User: The target is formyltetrahydrofolate deformylase from Enterobacterales: MSQPVIQRKVLRTICPDAKGLIAKITNICYKHQLNIIQNNEFVDHLTGRFFMRTELEGIFNDETLLADLDGALPSGSERELTVSGRQRIVVLVTKEAHCLGDLLMKSAFGGLDVEIAAVIGNHPTLQSLVERFDIPFALVSHEGISREEHDAAMVAEIKKHAPDYVVLAKYMRILTPEFISHFPN

The starting design is a 66-residue minibinder: DDDDDDDDVLARLLPPSPFFFPLASALGRVVGAKVEGNVVTARVRDDDDDDDDYLVVIIKLPPPSR

The predicted pose of the binder on its target:
């Protein structure tokens, strides 16, 4: 059983503009005993859309928080809860350790506030390094398959981790429009 | 598809995308960048490597919503 921990998360809400949205969202955050660190809102009068970004700190029960928001927000609203200042990334590597090593050290010891969800490589060379940081390493070898087959396998592996960003540092094989088309905005 | 309004790193890494610059900068000194939709290609100088510049590509994925 995990212990409850204090976390920092960002709540993004996009709603049809209506009265009292700020109060509704902040009251729900207060009900969940979350401290509001920062709050920013914007109304796009041309589209009639309300945008709000609320940085929160506390002990989260994501499912109940999101359920309360869904019950209070207007029909057609969108909401997303992510770790604050910690974007989730997947890193693609080949054999070069230096760039990956910098990311690992800065993620683990400060200097870059990211979560490295996985590292995916086409060579096993860096596997032991990655695993020493308690990060999954996936080997997706290019040997014996076409470039198209390898690209598809890479895309599939990336999507398993649902990252916010994919980072390719000295990854020299891929940057075709076809590969990128698998990651629509 | 957005048209060719590709700008340098400074124009793209300031206010609407506060994450790209810290991420690319963690790998070295950013000396150039190109933004095409959800893809940032940054040219980064690594002071400790014989190769002075290399490419870092950052692809933003949609949030897991709907």
């Amino acid at each position: 059983m995990s212990q409850p921990v204090i976390q920092r998360k960002v709540l993004r809400t996009i709603c049809p503009d209506a009265k009292g949205l700020i109060a509704k969202i902040t009251n729900i955050c207060y009900k969940h005993q979350l401290n509001i660190i920062q709050n920013n809102e914007f109304v796009d009068h041309l589209t009639g859309r309300f945008f709000m970004r609320t940085e929160l700190e506390g002990i989260f029960n994501d499912e109940t928080l999101l359920a309360d928001l869904d019950g209070a927000l207007p029909s057609g609203s969108e909401r997303e809860l992510t770790v604050s200042g910690r974007q989730r990334i997947v890193v693609l590597v080949t054999k070069e350790a230096h760039c990956l090593g910098d990311l690992l050290m800065k993620s683990a010891f400060g200097g870059l506030d990211v979560e490295i969800a996985a590292v995916i490589g086409n060579h096993p060379t860096l596997q032991s390094l990655v695993e020493r940081f308690d990060i999954p390493f996936a080997l997706v070898s290019h040997e014996g398959i076409s470039r198209e087959e390898h690209d598809a396998a890479m895309v599939a592996e990336i999507k398993k981790h649902a990252p916010d960003y994919v980072v390719l540092a000295k990854y020299m094989r891929i940057l075709t429009p076809e590969f990128i088309s698998h990651f629509p905005n | 598809d957005d048209d060719d309004d590709d700008d340098d790193v400074l124009a793209r890494l300031l206010p609407p995308s506060p994450f790209f610059f810290p991420l690319a900068s963690a790998l070295g000194r950013v000396v150039g960048a190109k933004v095409e939709g959800n893809v940032v290609t940054a040219r980064v100088r690594d002071d400790d490597d014989d190769d002075d510049d290399y490419l870092v590509v950052i692809i933003k994925l949609p949030p897991p919503s709907r």

Where does it sit?

Expert: Its third strand pairs with the target strand around Val166 and Leu168, while its second helix covers target Cys99, Leu103, Tyr165 and Val167. Every structure and binding effect discussed here is computed, not measured. Each round is compared with the reference, the best design so far, and only improvements carry forward.

User: Characterise the outcome of p.Leu27Asn + p.Leu61Arg. Binder Leu27 touches target Cys99 and Leu103; Leu61 lies against target Pro163, Tyr165, Val166 and Phe183.

Expert: Predicted binding is severely impaired. No reliable pose emerges, probably because polar side chains suit these greasy patches poorly, though neither mutation is isolated.

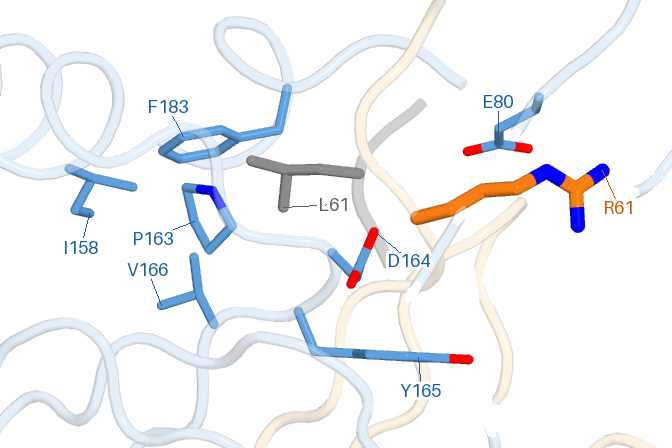
Binder p.Leu61Arg overlaid on the earlier pose, with the old side chain gray, the new one orange, and target residues including Tyr165 and Phe183 blue. These views use one predicted model apiece and draw its polar contacts as dashes; the description keeps to bonds found in a majority of the models.

User: Does p.Phe19Thr + p.Phe20Asn + p.Leu61Met hold on more tightly? All three original residues touch target Tyr165, and Phe19 also reaches target Gln87, Ile89 and Val114.

Expert: Seemingly not; its modelled grip stays similar, so the reference stands. The pose shifts and binder positions 19 and 20 disengage, but Met61 keeps leucine's contacts, suggesting that another hydrophobic chain fits there.

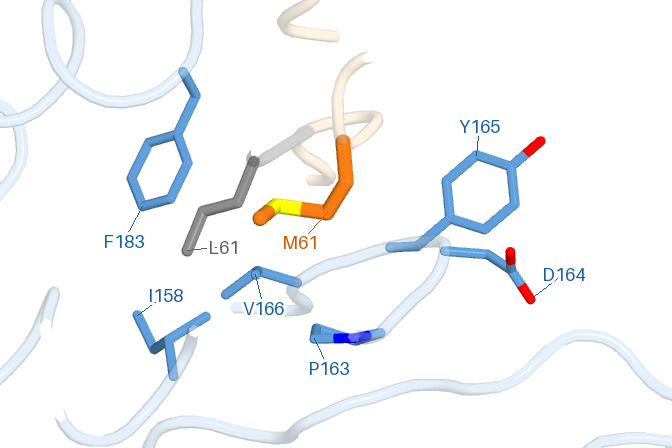
Mutation p.Leu61Met beside target Pro163, Val166 and Phe183.

User: Would dropping p.Pro15Glu + p.Tyr54Phe mean missing a better binder? Binder Pro15 has no stable contact; Tyr54 rests on target Cys99 and Lys170.

Expert: Yes, it is predicted to bind better and becomes the reference. Phe54 keeps both contacts, Glu15 makes no lasting one, and binder Ser17 gains a hydrogen bond to target Tyr165. The lost hydroxyl seems dispensable, but either mutation could be responsible.

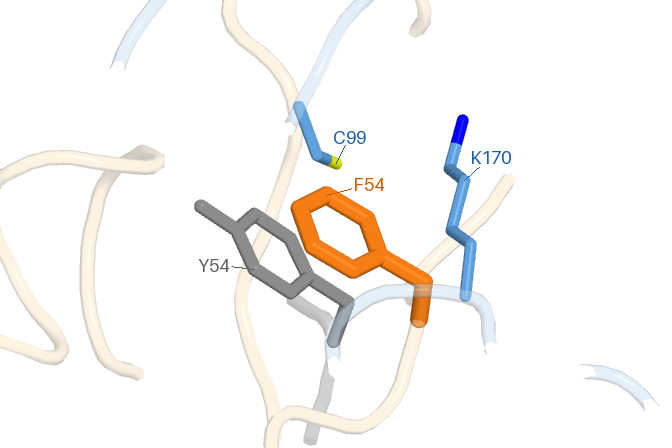
Mutation p.Tyr54Phe beside target Cys99 and Lys170.

User: Characterise p.Phe19Glu + p.Leu61Lys, which replaces two residues touching target Tyr165.

Expert: Computed binding falls sharply, with no dependable pose. Both positions tolerated uncharged replacements, so burying charge is a plausible cause.

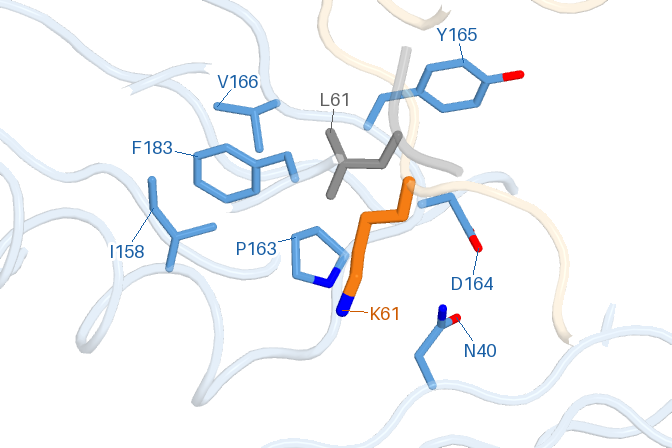
Mutation p.Leu61Lys with target Tyr165, Val166 and Phe183.

User: Does p.Phe54Asn + p.Lys60Tyr grip more tightly? Phe54 meets target Cys99 and Lys170, and Lys60 meets target Tyr165.

Expert: Seemingly not; its predicted grip loosens. Those contacts persist and Asn54 hydrogen-bonds to target Lys170, but binder Leu55 loses its backbone bond to that residue. The strand pairing may be fraying.

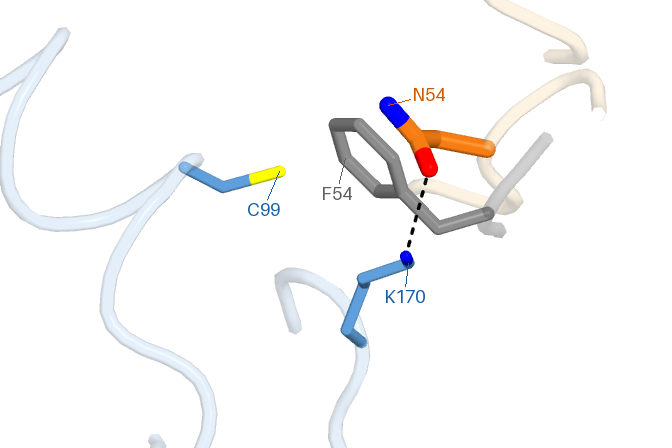
Mutation p.Phe54Asn with target Cys99 and Lys170.

User: I'm tempted to drop p.Leu27Arg + p.Asp46Asn + p.Ser65Glu. Leu27 touches target Cys99 and Leu103, Asp46 starts out hydrogen-bonded to target His98, and Ser65 has no regular partner. Would I miss anything?

Expert: No, drop it; predicted binding declines steeply. No convincing pose remains. As in the earlier round with Asn27, a polar residue facing a hydrophobic patch is the suspect.

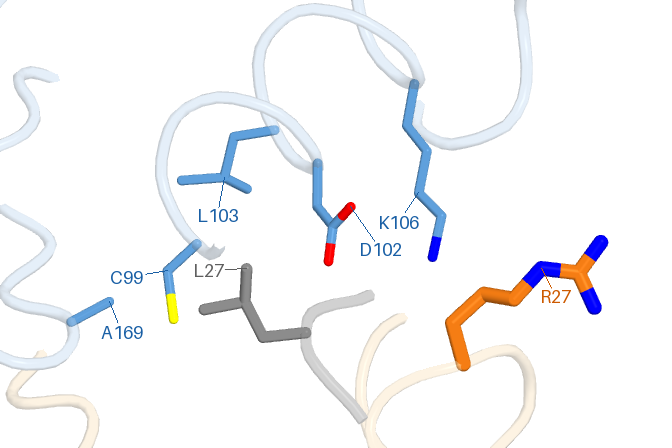
Mutation p.Leu27Arg overlaid on the earlier pose, near target Cys99, Leu103 and Lys106.

User: Characterise p.Phe19Tyr + p.Phe20Leu + p.Ile59His. Both phenylalanines touch target Tyr165; Ile59 pairs with target Val166 and contacts Leu168 and Phe183.

Expert: Modelled binding is greatly impaired, and the binder cannot be placed reliably. Histidine may be too polar for isoleucine's niche, although the other mutations could contribute.

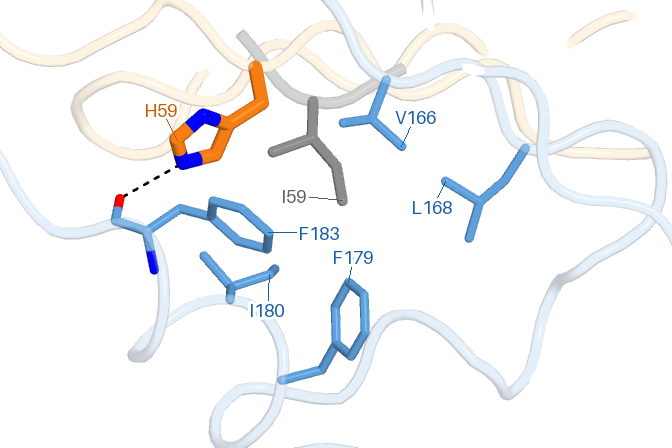
Mutation p.Ile59His among target Val166, Leu168 and Phe183.

User: Does p.Phe19Met + p.Leu27Phe hold more tightly? Phe19 touches target Gln87, Val114 and Tyr165; Leu27 covers target Cys99 and Leu103.

Expert: Seemingly yes, by prediction, and it becomes the reference. Met19 keeps target Gln87 and Tyr165, while Phe27 adds target Val167 and Ala169, perhaps filling the patch better. The pose also shifts, bringing binder Leu10 and Leu14 onto target Phe42, so the credit cannot be assigned.

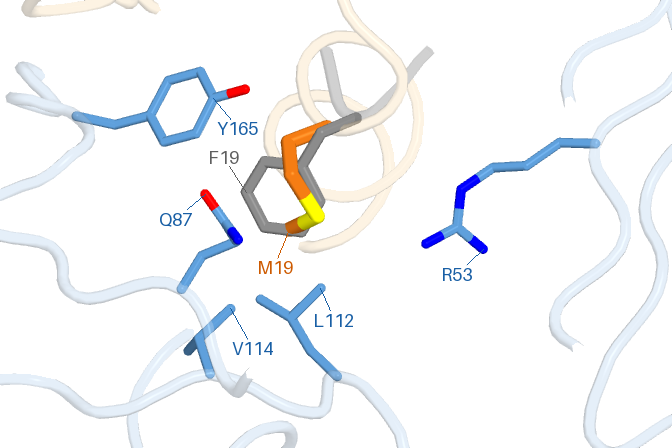
Mutation p.Phe19Met near target Gln87 and Tyr165, with the old binder overlaid on the new pose.

User: Would skipping p.Leu10Lys + p.Leu55Asp + p.Lys60Arg cost me a better binder? These positions meet target Phe42, Lys170 and Tyr165, respectively.

Expert: Yes, keep it as the reference; computed binding improves. All three keep their partners, and binder Leu14 gains packing and a backbone hydrogen bond with target Arg12. Position 55 bonds through its backbone, which may explain why aspartate is tolerated.

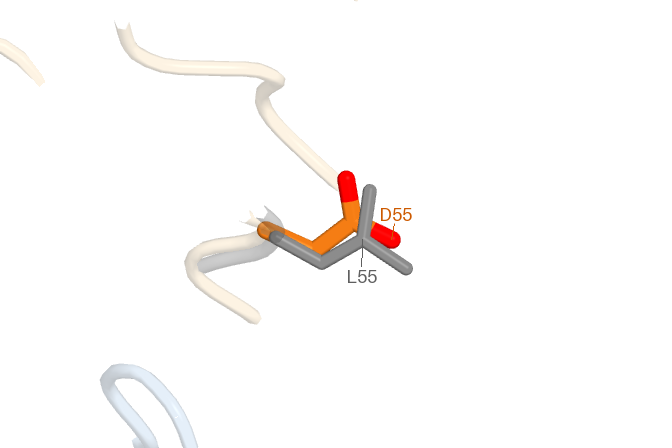
Mutation p.Leu55Asp, with no target residue close enough to draw.

User: Characterise p.Lys10Arg + p.Ala11Leu + p.Asp48Phe. Lys10 touches target Phe42, Ala11 touches target Phe51, and Asp48 hydrogen-bonds to target His98.

Expert: Predicted binding is impaired. None of the new residues holds a contact, and binder Leu14 releases target Arg12. Leucine may be too bulky for alanine's place.

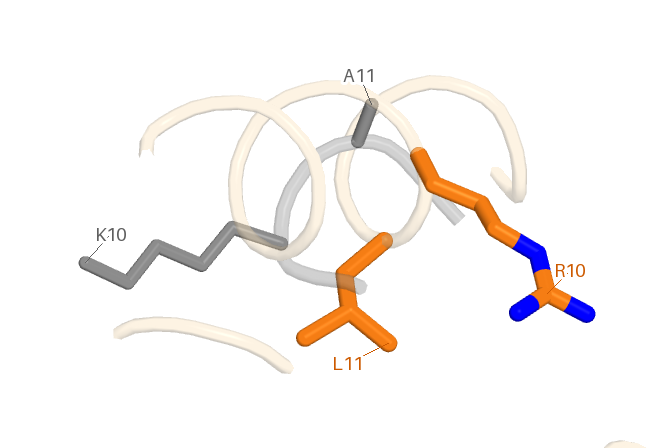
Mutations p.Ala11Leu + p.Lys10Arg, with the old binder overlaid on the new pose and no target residue in range.

User: Does p.Asp8Tyr + p.Lys10Arg + p.Ala11Met hold tighter? Asp8 bonds to the backbone of target His45; the others touch target Phe42 and Phe51.

Expert: Seemingly not; the modelled grip loosens. All three positions disengage. Crowding at binder position 11 is again plausible, but both rounds also contain Arg10.

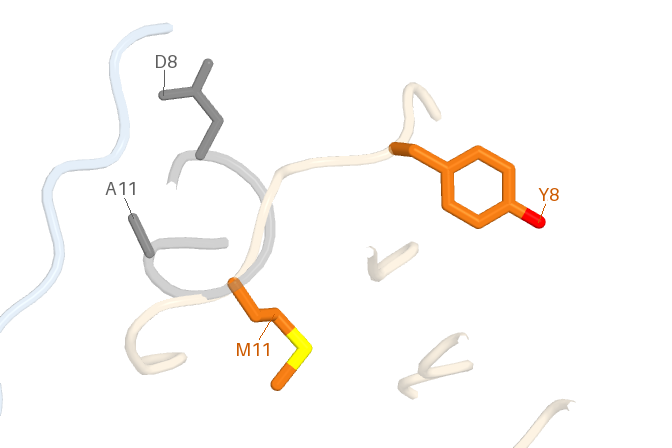
Mutations p.Asp8Tyr + p.Ala11Met, with the old binder overlaid on the new pose and no target residue in range.

User: Would dropping p.Leu23Trp + p.Val57Gln be a loss? Leu23 sits on target Ile89, Tyr165 and Val167, and Val57 on target Leu168 and Leu175.

Expert: No; expected binding declines sharply. Trp23 reaches more residues and Gln57 keeps its partners, but the pose shifts and the first helix leaves target Phe42 and Phe51. Tryptophan's bulk or glutamine's polarity could be responsible.

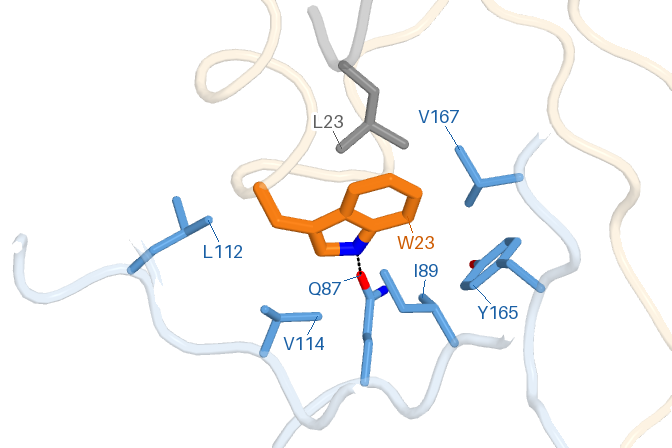
Mutation p.Leu23Trp near target Ile89, Tyr165 and Val167, with the old binder overlaid on the new pose.

User: Characterise p.Ala11Trp + p.Ile59Leu + p.Pro62Gly. The original residues touch target Phe51, Phe183 and Asn185, respectively.

Expert: Computed binding is heavily impaired. Leu59 keeps its contacts and Gly62 gains a backbone bond to target Asp164, but Trp11 finds no stable partner and the shifted binder loses contacts with target Phe42 and Arg12. A large ring may displace the first helix.

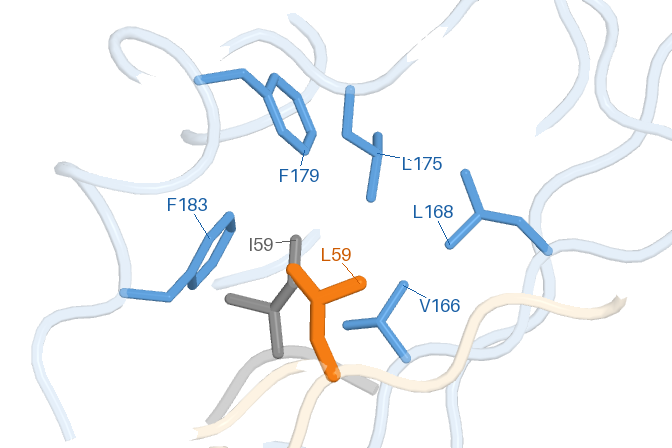
Mutation p.Ile59Leu among target Val166, Leu168 and Phe183.

User: Does p.Asp7Phe + p.Phe27Tyr + p.Ile58Leu grip better? Asp7 touches target Phe42, Phe27 the patch around target Leu103, and Ile58 target Tyr165.

Expert: Seemingly not; its predicted grip loosens greatly. Phe7 disengages and Leu58 only grazes target Val166 and Val167. Tyr27 keeps the ring's contacts but may pay for burying a hydroxyl.

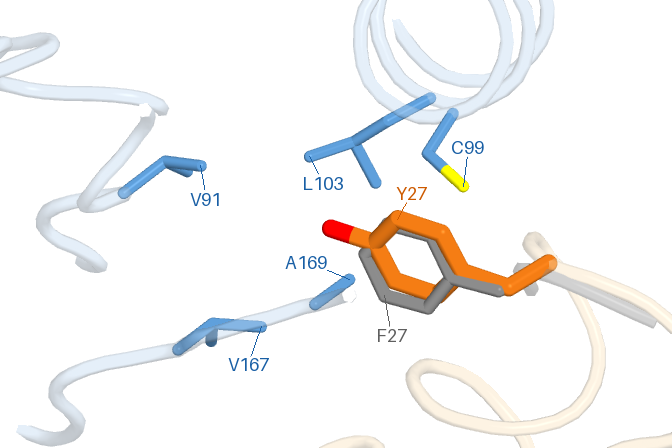
Mutation p.Phe27Tyr among target Cys99, Leu103, Val167 and Ala169.

User: I'm tempted to drop p.Ser17Asp + p.Val30Pro + p.Pro64Ser. Only Ser17 has a steady contact, its hydrogen bond to target Tyr165. Would I miss a better binder?

Expert: Yes; predicted binding improves, making this the reference. Asp17 keeps that bond and also packs against the tyrosine, Pro30 has no lasting contact, and Ser64 brushes target Ala162. The added packing may help, but the contacts don't settle the cause.

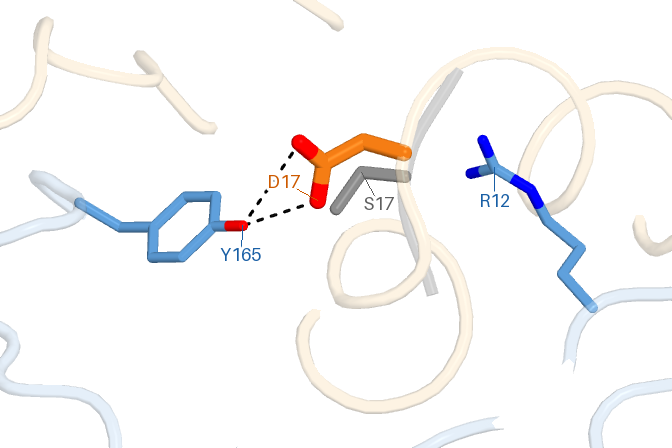
Mutation p.Ser17Asp beside target Arg12 and Tyr165.

User: Characterise p.Ala11Phe + p.Val57Asp + p.Pro62Gly. Ala11 meets target Asp44 and Phe51, Val57 meets target Leu168 and Leu175, and Pro62 skims target Pro184.

Expert: Modelled binding is severely impaired. Phe11 loses contact, Gly62 stays peripheral, and Asp57 remains against both leucines. Bulk at 11 and charge on a greasy surface are likely costs.

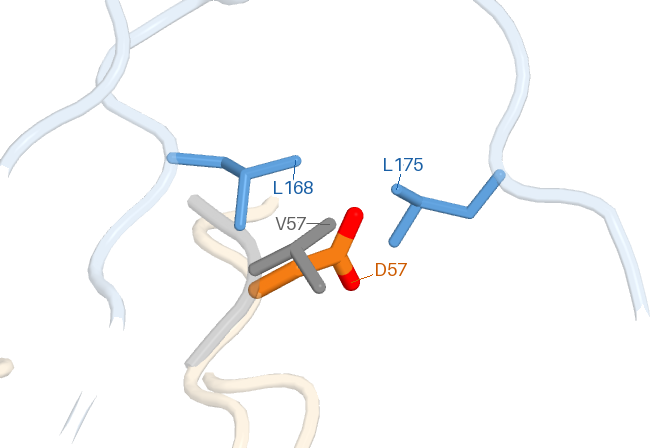
Mutation p.Val57Asp beside target Leu168 and Leu175.

User: Does p.Glu15Tyr + p.Phe27Ile + p.Gly37Pro hold more tightly? Glu15 now forms a salt bridge with target Arg49, Phe27 spans its hydrophobic patch, and Gly37 grazes target Asn185.

Expert: Seemingly not; the computed grip loosens. Tyr15 touches target Thr47 and Phe51 but lacks the salt bridge, and Ile27 falls short of target Val167 and Ala169. Either loss could matter.

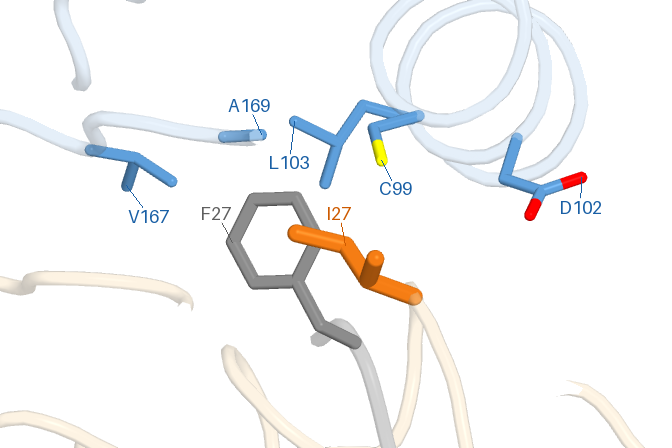
Mutation p.Phe27Ile with target Cys99, Leu103, Val167 and Ala169.

User: Would omitting p.Phe20Trp + p.Val57Thr mean missing a better binder? Phe20 rests on target Tyr165, and Val57 on target Leu168 and Leu175.

Expert: No, drop it; predicted binding falls steeply. Trp20 loses the tyrosine, and some first-helix contacts disappear. Thr57 keeps valine's contacts, though its hydroxyl may suit the leucines poorly.

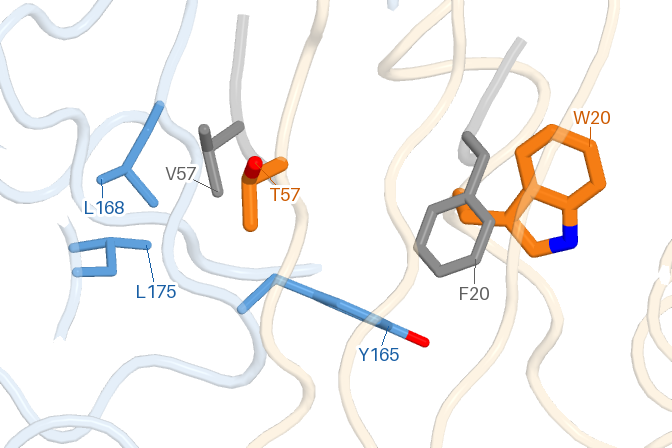
Mutations p.Val57Thr + p.Phe20Trp with target Tyr165, Leu168 and Leu175.

User: Which design comes out best, and what does this target want?

Expert: The best carries p.Leu10Lys + p.Pro15Glu + p.Ser17Asp + p.Phe19Met + p.Leu27Phe + p.Val30Pro + p.Tyr54Phe + p.Leu55Asp + p.Lys60Arg + p.Pro64Ser. It is predicted to bind far better than the start, with a confidently modelled interface: DDDDDDDDVKARLLEPDPMFFPLASAFGRPVGAKVEGNVVTARVRDDDDDDDDFDVVIIRLPPSSR

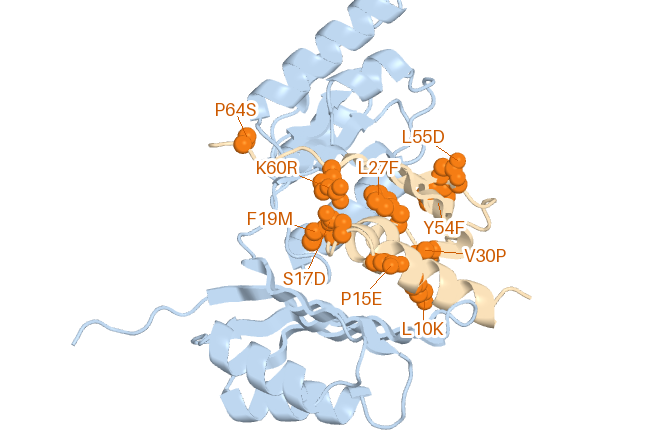
The final complex, with the target pale blue, the binder pale orange and side chains changed from the start as orange spheres.

The predictions favor backbone pairing from binder positions 55, 57, 59 and 61 to target Lys170, Leu168, Val166 and Asp164, supported by hydrophobic side chains: phenylalanine at 54, valine at 57, isoleucine at 59, and leucine or perhaps methionine at 61. In the second helix, they favor leucine at 23 and phenylalanine at 27, both reaching target Val167. Binder Asp17, Met19, Phe20, Ile58 and Arg60 surround target Tyr165. The first helix appears to prefer a small residue at 11 against target Phe51, with Lys10 on target Phe42 and Glu15 paired with target Arg49.

They disfavor polar or charged residues at binder positions 27, 57, 59 and 61, and added bulk at 11 or 23. Because every round combines mutations, these individual preferences remain inferences.